Mutating a minibinder against a bacterial CBS-domain protein

The target is a bacterial putative signal transduction protein with CBS domains.

Target sequence: MKIREMMTKETRSVSPDTPVIEVAGLMRLHDIGVVPVVEDGRIVGMLTDRDIVLQVVADGDDPRSTVVRDVMSTGSISVNENQEVDEAVALMEKYQVRRLPVLNADSKLVGIVSLGDIAVDVHAGLSGKVLKEVSEPAAPRL

Starting binder sequence: MSEEEAEKVVRNIFKIKGINDEEDFKKFVELIKKRGLSARLVLYIFVEEGLLSEKEREEILKALKQ

Co-folded model of the target and the binder:
Amino acid sequence: MKIREMMTKETRSVSPDTPVIEVAGLMRLHDIGVVPVVEDGRIVGMLTDRDIVLQVVADGDDPRSTVVRDVMSTGSISVNENQEVDEAVALMEKYQVRRLPVLNADSKLVGIVSLGDIAVDVHAGLSGKVLKEVSEPAAPRL
Amino acid sequence: MSEEEAEKVVRNIFKIKGINDEEDFKKFVELIKKRGLSARLVLYIFVEEGLLSEKEREEILKALKQ
Repeated sequence: MKIREMMTKETRSVSPDTPVIEVAGLMRLHDIGVVPVVEDGRIVGMLTDRDIVLQVVADGDDPRSTVVRDVMSTGSISVNENQEVDEAVALMEKYQVRRLPVLNADSKLVGIVSLGDIAVDVHAGLSGKVLKEVSEPAAPRL
Repeated sequence: MSEEEAEKVVRNIFKIKGINDEEDFKKFVELIKKRGLSARLVLYIFVEEGLLSEKEREEILKALKQ
């Protein structure tokens, strides 16, 4: 199964110098919880709504003057839309992240693949029996 | 992974969770094979989704090596 078959199509990104308040506005407007961070045409990180809550709001910082670079999860790990889903899961495990930016052959952002989207199909295969046993989830990650 | 490897993984998961439904067993084996997931990655997903503990995953991994 190719990553493009499971990814959420997304081309929006922010720069490391974007004020966090603008990112929060973009998240609200488009109903998204994560944005890739791009600098000079390259993925340099990811920023989630959880990052904003925990690293800006909880610390009492001003989201108008705090920029993405100060609070983002740094890293250039990405996948290509033509790679297999198991390759994405293996990278998520190795780097302890739940989401990866997806690039096309020209290294342009085309989407986001998430462990949650992959896991939905796993849950669907179990006719609900295993899914009704709600266990404590693993610690939240990117 | 092979059909036999997929069946072994799912059988061990179902044993630990007390699931005996043969129809669900077959469906899950086919899903894992279609995704191309290895046993390690299936167990990783189950831990991250709260369906297995890390201790349970380690026990299944040991059983699969034997």

All structures and effects on binding described here are inferred by computation, and none has been observed in an experiment.

Round 1 tries Phe14Met in the binder's first helix, where the phenylalanine rests against target Leu126. The variant ranks about level with the starting design, which is kept. Methionine holds the same contact, and binder Ile19 now also meets Leu126, so a flexible hydrophobic side chain seems to serve as well as the ring.

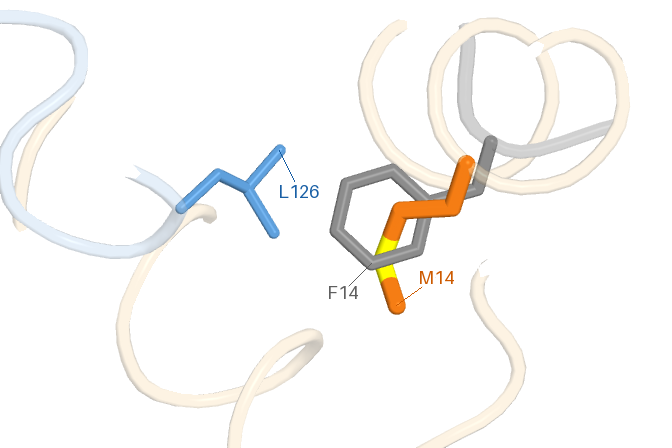
Phe14Met beside target Leu126, with the old side chain in gray, the new one in orange and the target in blue. Only one of the repeated predictions is pictured each time, with dashes for its possible hydrogen bonds; some don't hold up in repeat predictions, and the text doesn't count them.

Round 2 makes Gly36Asp in the loop between binder helices 2 and 3, where the glycine only grazes target Asp86. It scores far below the start. No reliable bound arrangement is predicted, so there are no contacts to interpret. Glycine may allow a backbone turn that other residues adopt less easily.

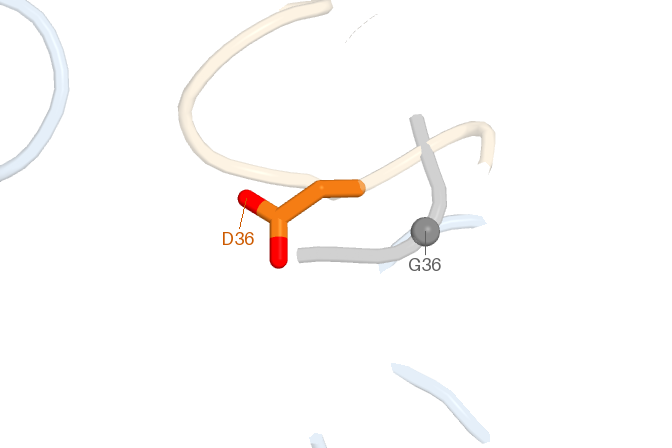
Gly36Asp laid onto the earlier design's pose, with no target residue near enough to draw.

In round 3, Tyr44His replaces a helix 3 tyrosine that lies against target Val89, Glu93 and Leu115. The design ranks far lower than the start, and its placement on the target is uncertain. Histidine is smaller and more polar, and probably covers this partly hydrophobic patch poorly.

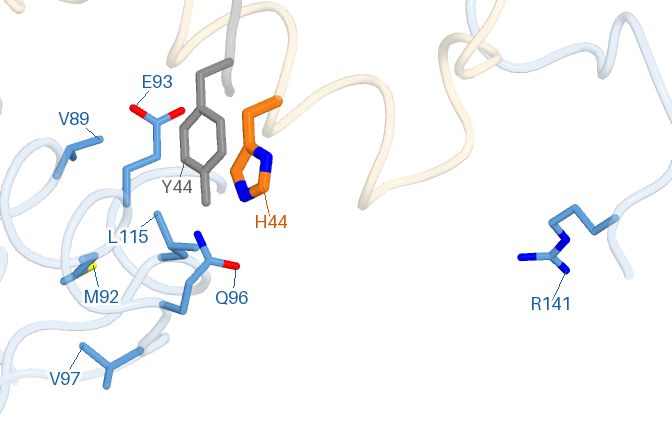
Tyr44His among target residues including Val89, Met92, Glu93 and Leu115.

Round 4 returns to the binder's loop glycine, at the fringe of target Asp86, with Gly36Ile. This scores below the start. The model cannot place the binder with confidence; a side chain that branches next to the backbone may restrict the loop's shape.

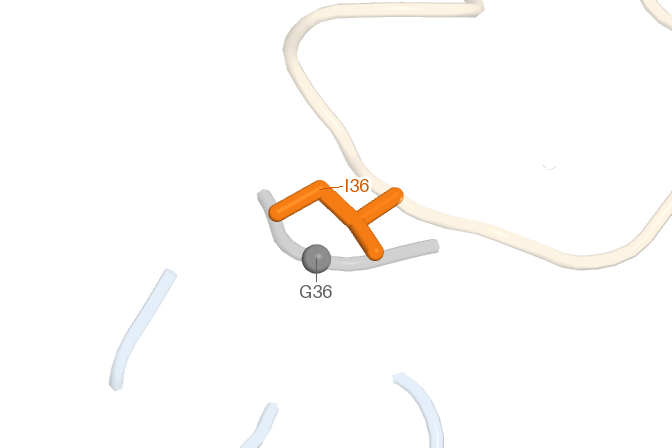
Gly36Ile, with no target residue close enough to be shown.

Round 5 tests Glu48Leu in helix 3. The glutamate forms salt bridges with target Arg98 and Arg141 and touches Leu115. The mutation ranks lower, with no dependable pose. Leucine could in principle keep the hydrophobic contact but cannot pair with the arginines, which suggests that the charge matters.

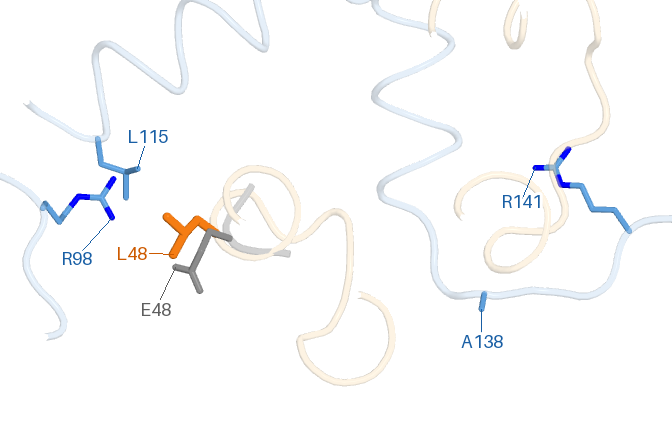
Glu48Leu with target Arg98, Leu115, Ala138 and Arg141.

Round 6, Gly36Glu, puts a long acidic side chain where the binder's glycine brushes target Asp86. It scores below the start, and the pose is again unresolved. Repulsion from Asp86 is possible, but uncharged isoleucine also lost ground, so loop geometry is the more general explanation.

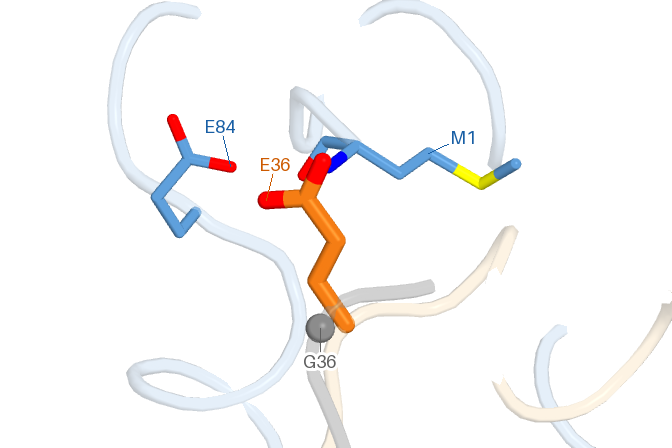
Gly36Glu near target Met1 and Glu84.

Round 7 moves to helix 2 with Asp24His. The aspartate contacts target Leu126 and makes a salt bridge to Lys129. The ranking is essentially unchanged, and the mutation is not kept. Histidine only skims target Gly125 and Lys129. Binder Asp21 also loses its bridge to Lys129, while binder Leu51 leaves target Val130 and binder Leu37 gains target Val89. The bridges to Lys129 appear dispensable, perhaps because water competes for these charges.

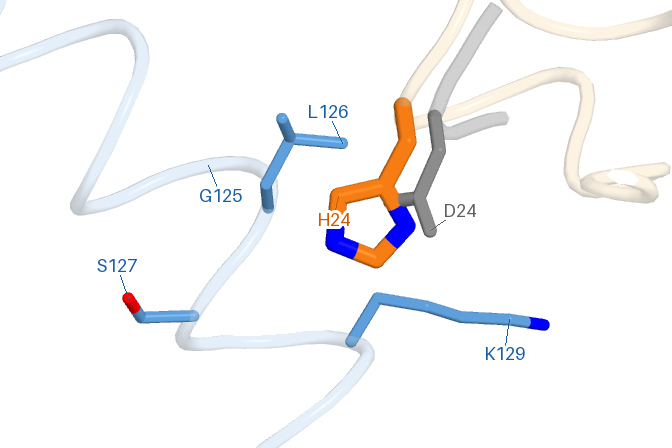
Asp24His beside target Gly125, Leu126, Ser127 and Lys129.

In round 8, Tyr44Arg exchanges the ring on target Val89, Glu93 and Leu115 for a long cationic side chain. The result falls far below the start, without a trustworthy pose. Any attraction to Glu93 apparently cannot make up for the lost aromatic packing.

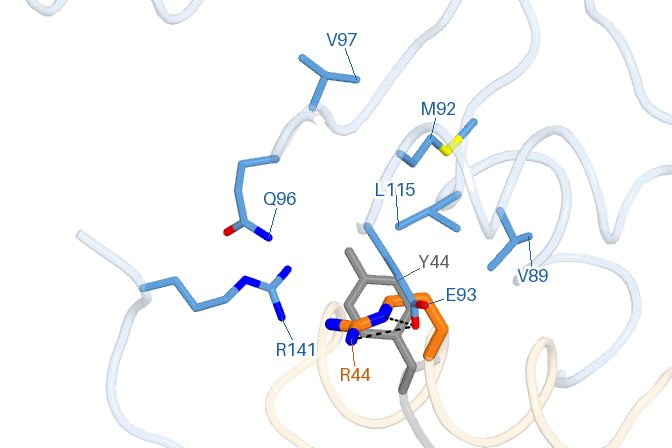
Tyr44Arg with target residues including Val89, Glu93, Leu115 and Arg141.

Round 9 tries Tyr44Lys, replacing the same tyrosine over target Val89, Glu93 and Leu115. It too ranks far lower and yields no convincing complex. Together, histidine, arginine and lysine suggest that this patch needs a broad, mostly nonpolar surface.

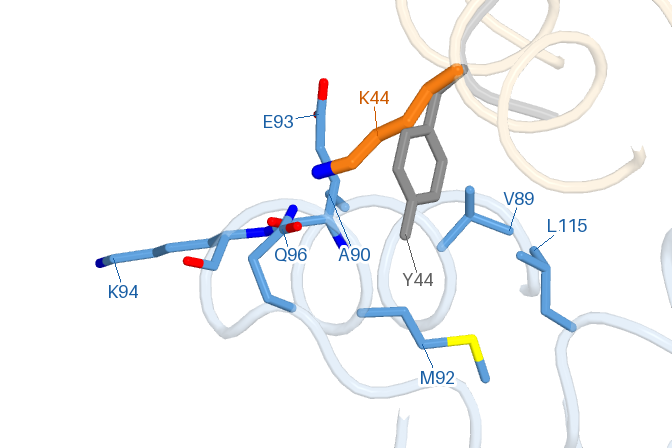
Tyr44Lys laid onto the earlier design's pose, near target residues including Val89, Glu93 and Leu115.

Round 10 makes Leu51Asp in the loop after helix 3, where leucine touches target His123 and Val130. The variant scores on a par with the start and is set aside. Aspartate hydrogen-bonds to His123 and still contacts Val130. Binder Phe46 gains target His123, while binder Phe14 loses target Leu126. The gains and losses may simply cancel.

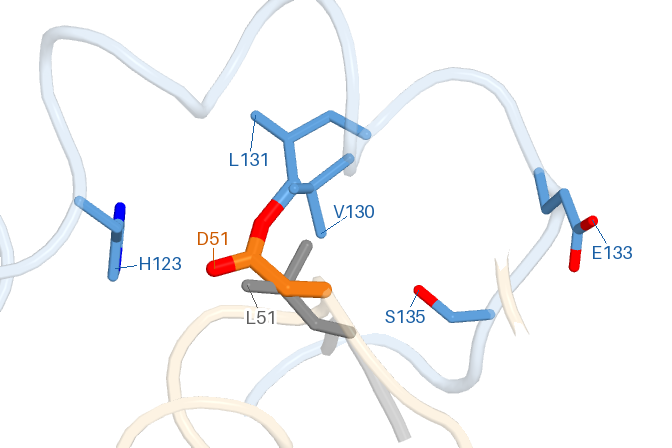
Leu51Asp with target residues including His123, Val130 and Ser135.

Round 11 reverses a charge in helix 3 with Arg40Glu, at an arginine that forms a salt bridge with target Glu93. The design ranks lower. No firm pose emerges, but losing the bridge and bringing like charges together is a plausible cause.

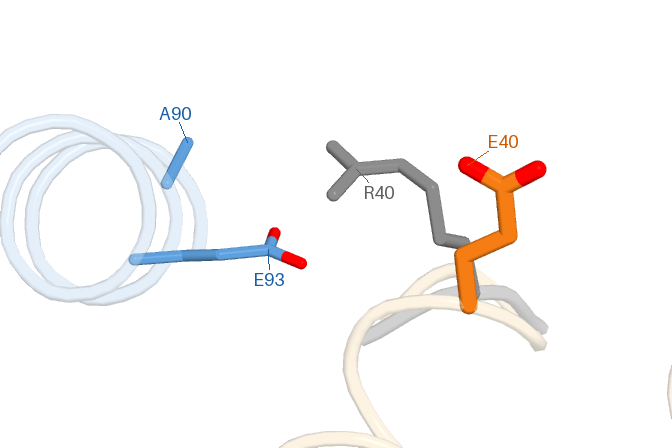
Arg40Glu opposite target Ala90 and Glu93.

Round 12, Arg40Ser, swaps that same partner of target Glu93 for a small neutral residue. This also scores below the start. Serine makes no lasting target contact. Binder Arg57 takes up a bridge to Glu93, binder Leu37 gains target Val89, and binder Leu51 loses target Val130. Since a neutral replacement also costs, the arginine itself probably contributes.

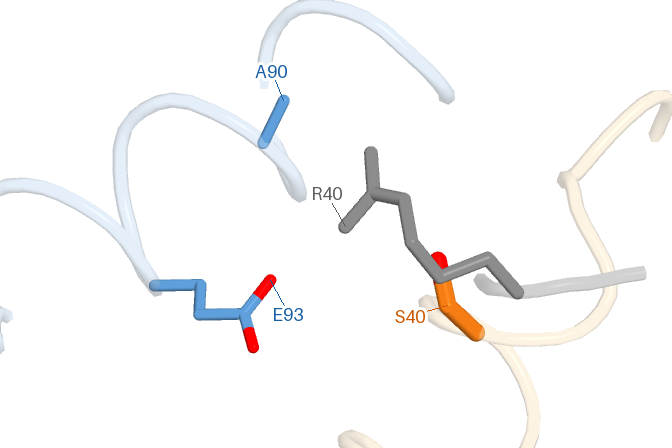
Arg40Ser with target Ala90 and Glu93.

Round 13 tests Gly36Ser, a small addition at the binder loop position that lightly meets target Asp86. It ranks far lower, and the binder's placement is unreliable. Serine and aspartate fare worse than the larger isoleucine and glutamate, so bulk does not explain the pattern. A need for glycine's backbone freedom remains the likeliest reading.

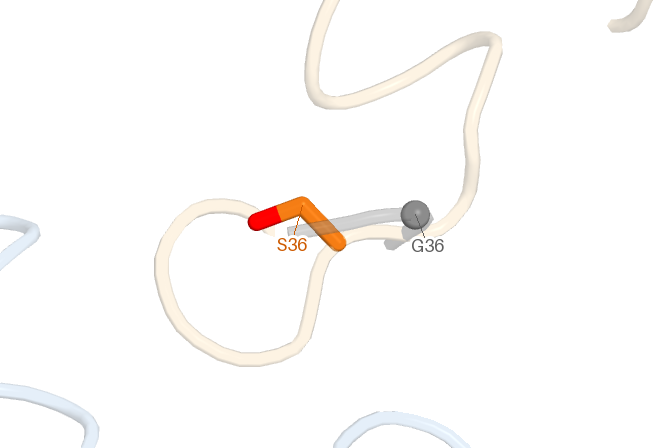
Gly36Ser laid onto the earlier design's pose, with no target residue within drawing range.

Round 14 makes Leu31His in helix 2, where leucine leans on target Asp121. The variant scores far above the start and becomes the best design so far. Histidine hydrogen-bonds to the backbone of Asp121 and lies against target Ala124 and Gly125. Such small residues leave backbone accessible, which likely suits a flat, polar ring.

The whole pose also shifts, so the gain may not be purely local. Binder Phe14 and Asp24 reach target Val130, and binder Lys17 hydrogen-bonds to the backbone of target Val134. In exchange, binder Asp24, Leu37 and Leu41 give up their interactions with target Lys129, Asp86 and Ala90, respectively.

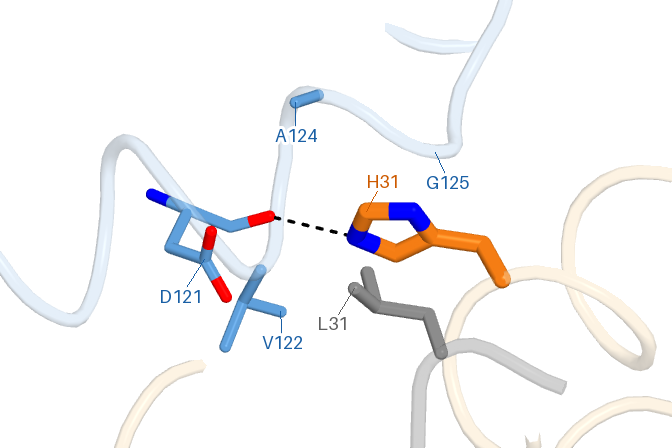
Leu31His beside target Asp121, Val122, Ala124 and Gly125.

Round 15 adds Ile45Leu to the Leu31His design. This helix 3 isoleucine sits among target Leu115, Ile118, Ala119 and Val122. The variant ranks lower than the best design so far. Leucine loses Val122, which binder His31 picks up, and binder Leu37 gains target Val85. Binder Ser38, Leu41 and Arg57 lose their links to target Asp86, Ile118 and Glu93, respectively. The two side chains are isomers, so the pocket seems sensitive to shape.

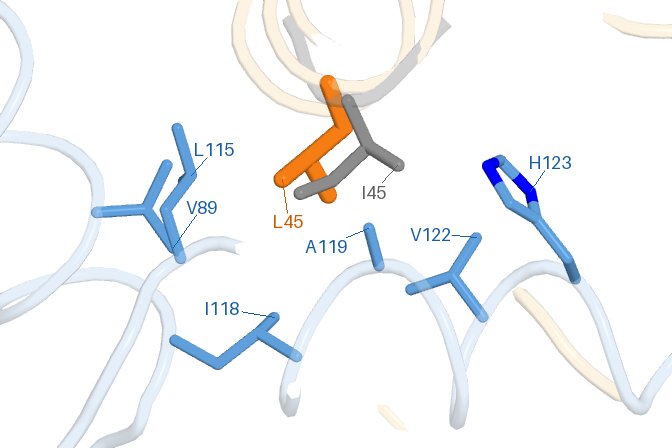
Ile45Leu among target residues including Leu115, Ile118, Ala119 and Val122.

Round 16 tries Ile19His in the loop after helix 1, where isoleucine contacts target Val130 and Glu133. It scores below the Leu31His design. Histidine keeps Val130 and trades Glu133 for target Lys129. A polar ring is probably a poorer partner for the valine, though the contacts alone do not settle this.

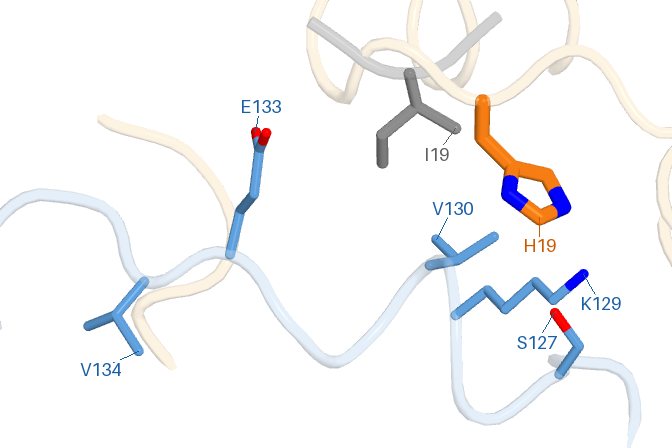
Ile19His near target residues including Lys129, Val130 and Glu133.

In round 17, Phe46Leu shrinks a helix 3 residue that has only glancing contact with target Val122, His123 and Leu126. The mutation ranks lower than the best design so far. Leucine just brushes Val122. Binder Leu51 gains target His123, but binder Phe14 and Phe28 lose target Leu126 and Val122, respectively. The ring may act indirectly, bracing the other phenylalanines against the target.

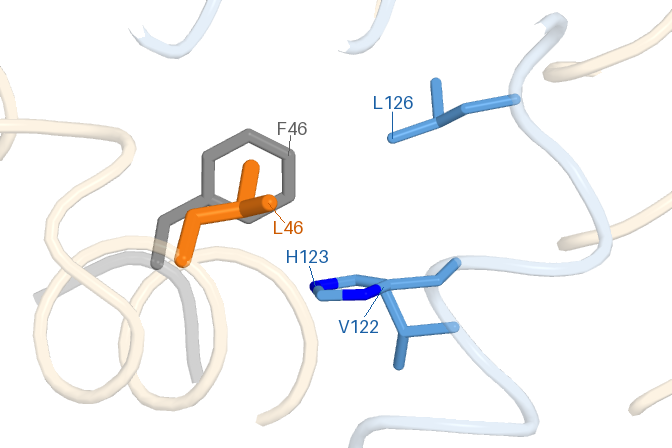
Phe46Leu with target Val122, His123 and Leu126.

Round 18 makes Leu37Tyr in the loop before helix 3, where leucine now touches target Val122. The design scores above the best design so far, and the mutation is kept. Tyrosine retains Val122, extends to target Val85 and Asp121, and hydrogen-bonds to Asp121. Binder Ser38 also gains a backbone hydrogen bond to target Asp86. A ring tipped with a hydroxyl seems well matched to valines bordered by an acid.

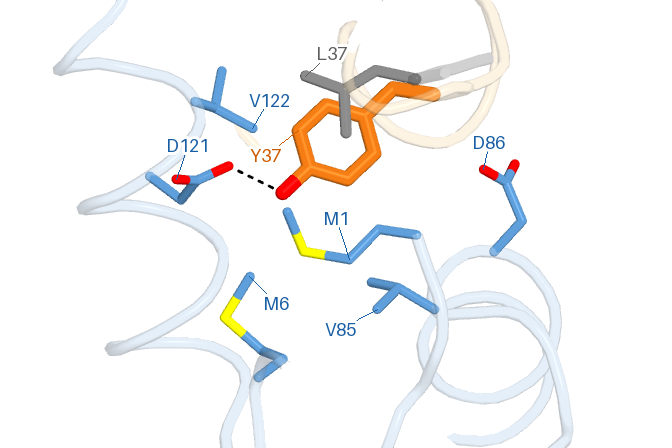
Leu37Tyr among target residues including Val85, Asp86, Asp121 and Val122.

The best design overall is Leu31His/Leu37Tyr, which ranks far higher than the start and has a confidently predicted interface.

Final binder sequence: MSEEEAEKVVRNIFKIKGINDEEDFKKFVEHIKKRGYSARLVLYIFVEEGLLSEKEREEILKALKQ

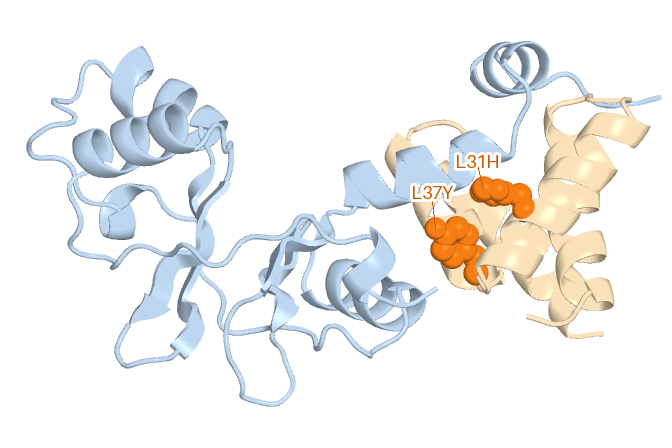
The final complex, with the target in pale blue, the binder in pale orange and the Leu31His/Leu37Tyr side chains as orange spheres.

The predictions favor a binder whose third helix covers the target's hydrophobic surface from Val85 and Val89 to Leu115, Ile118, Ala119 and Val122. Binder Leu41, Tyr44 and Ile45 do this, with a large aromatic preferred at 44 and isoleucine's branching at 45. Binder Phe14, Ile19 and Phe28 extend the packing over target Leu126 and Val130, apparently supported by the ring of binder Phe46. Near target Asp121, the favored side chains are rings that both pack and hydrogen-bond: histidine at binder position 31 and tyrosine at 37. Complementary charges border this surface, with binder Glu48 and Glu49 facing target Arg98, and binder Arg35 and Arg57 facing target Asp121 and Glu93.

On the binder, the predictions disfavor replacing Gly36, putting histidine or a basic residue at 44, using leucine at 45, 46 or 48, and placing histidine at 19. Arginine is preferred at 40 in the starting design, although it is not among the final contacts. Phe14Met, Asp24His and Leu51Asp make little difference in the starting design, and remain untested in the shifted pose.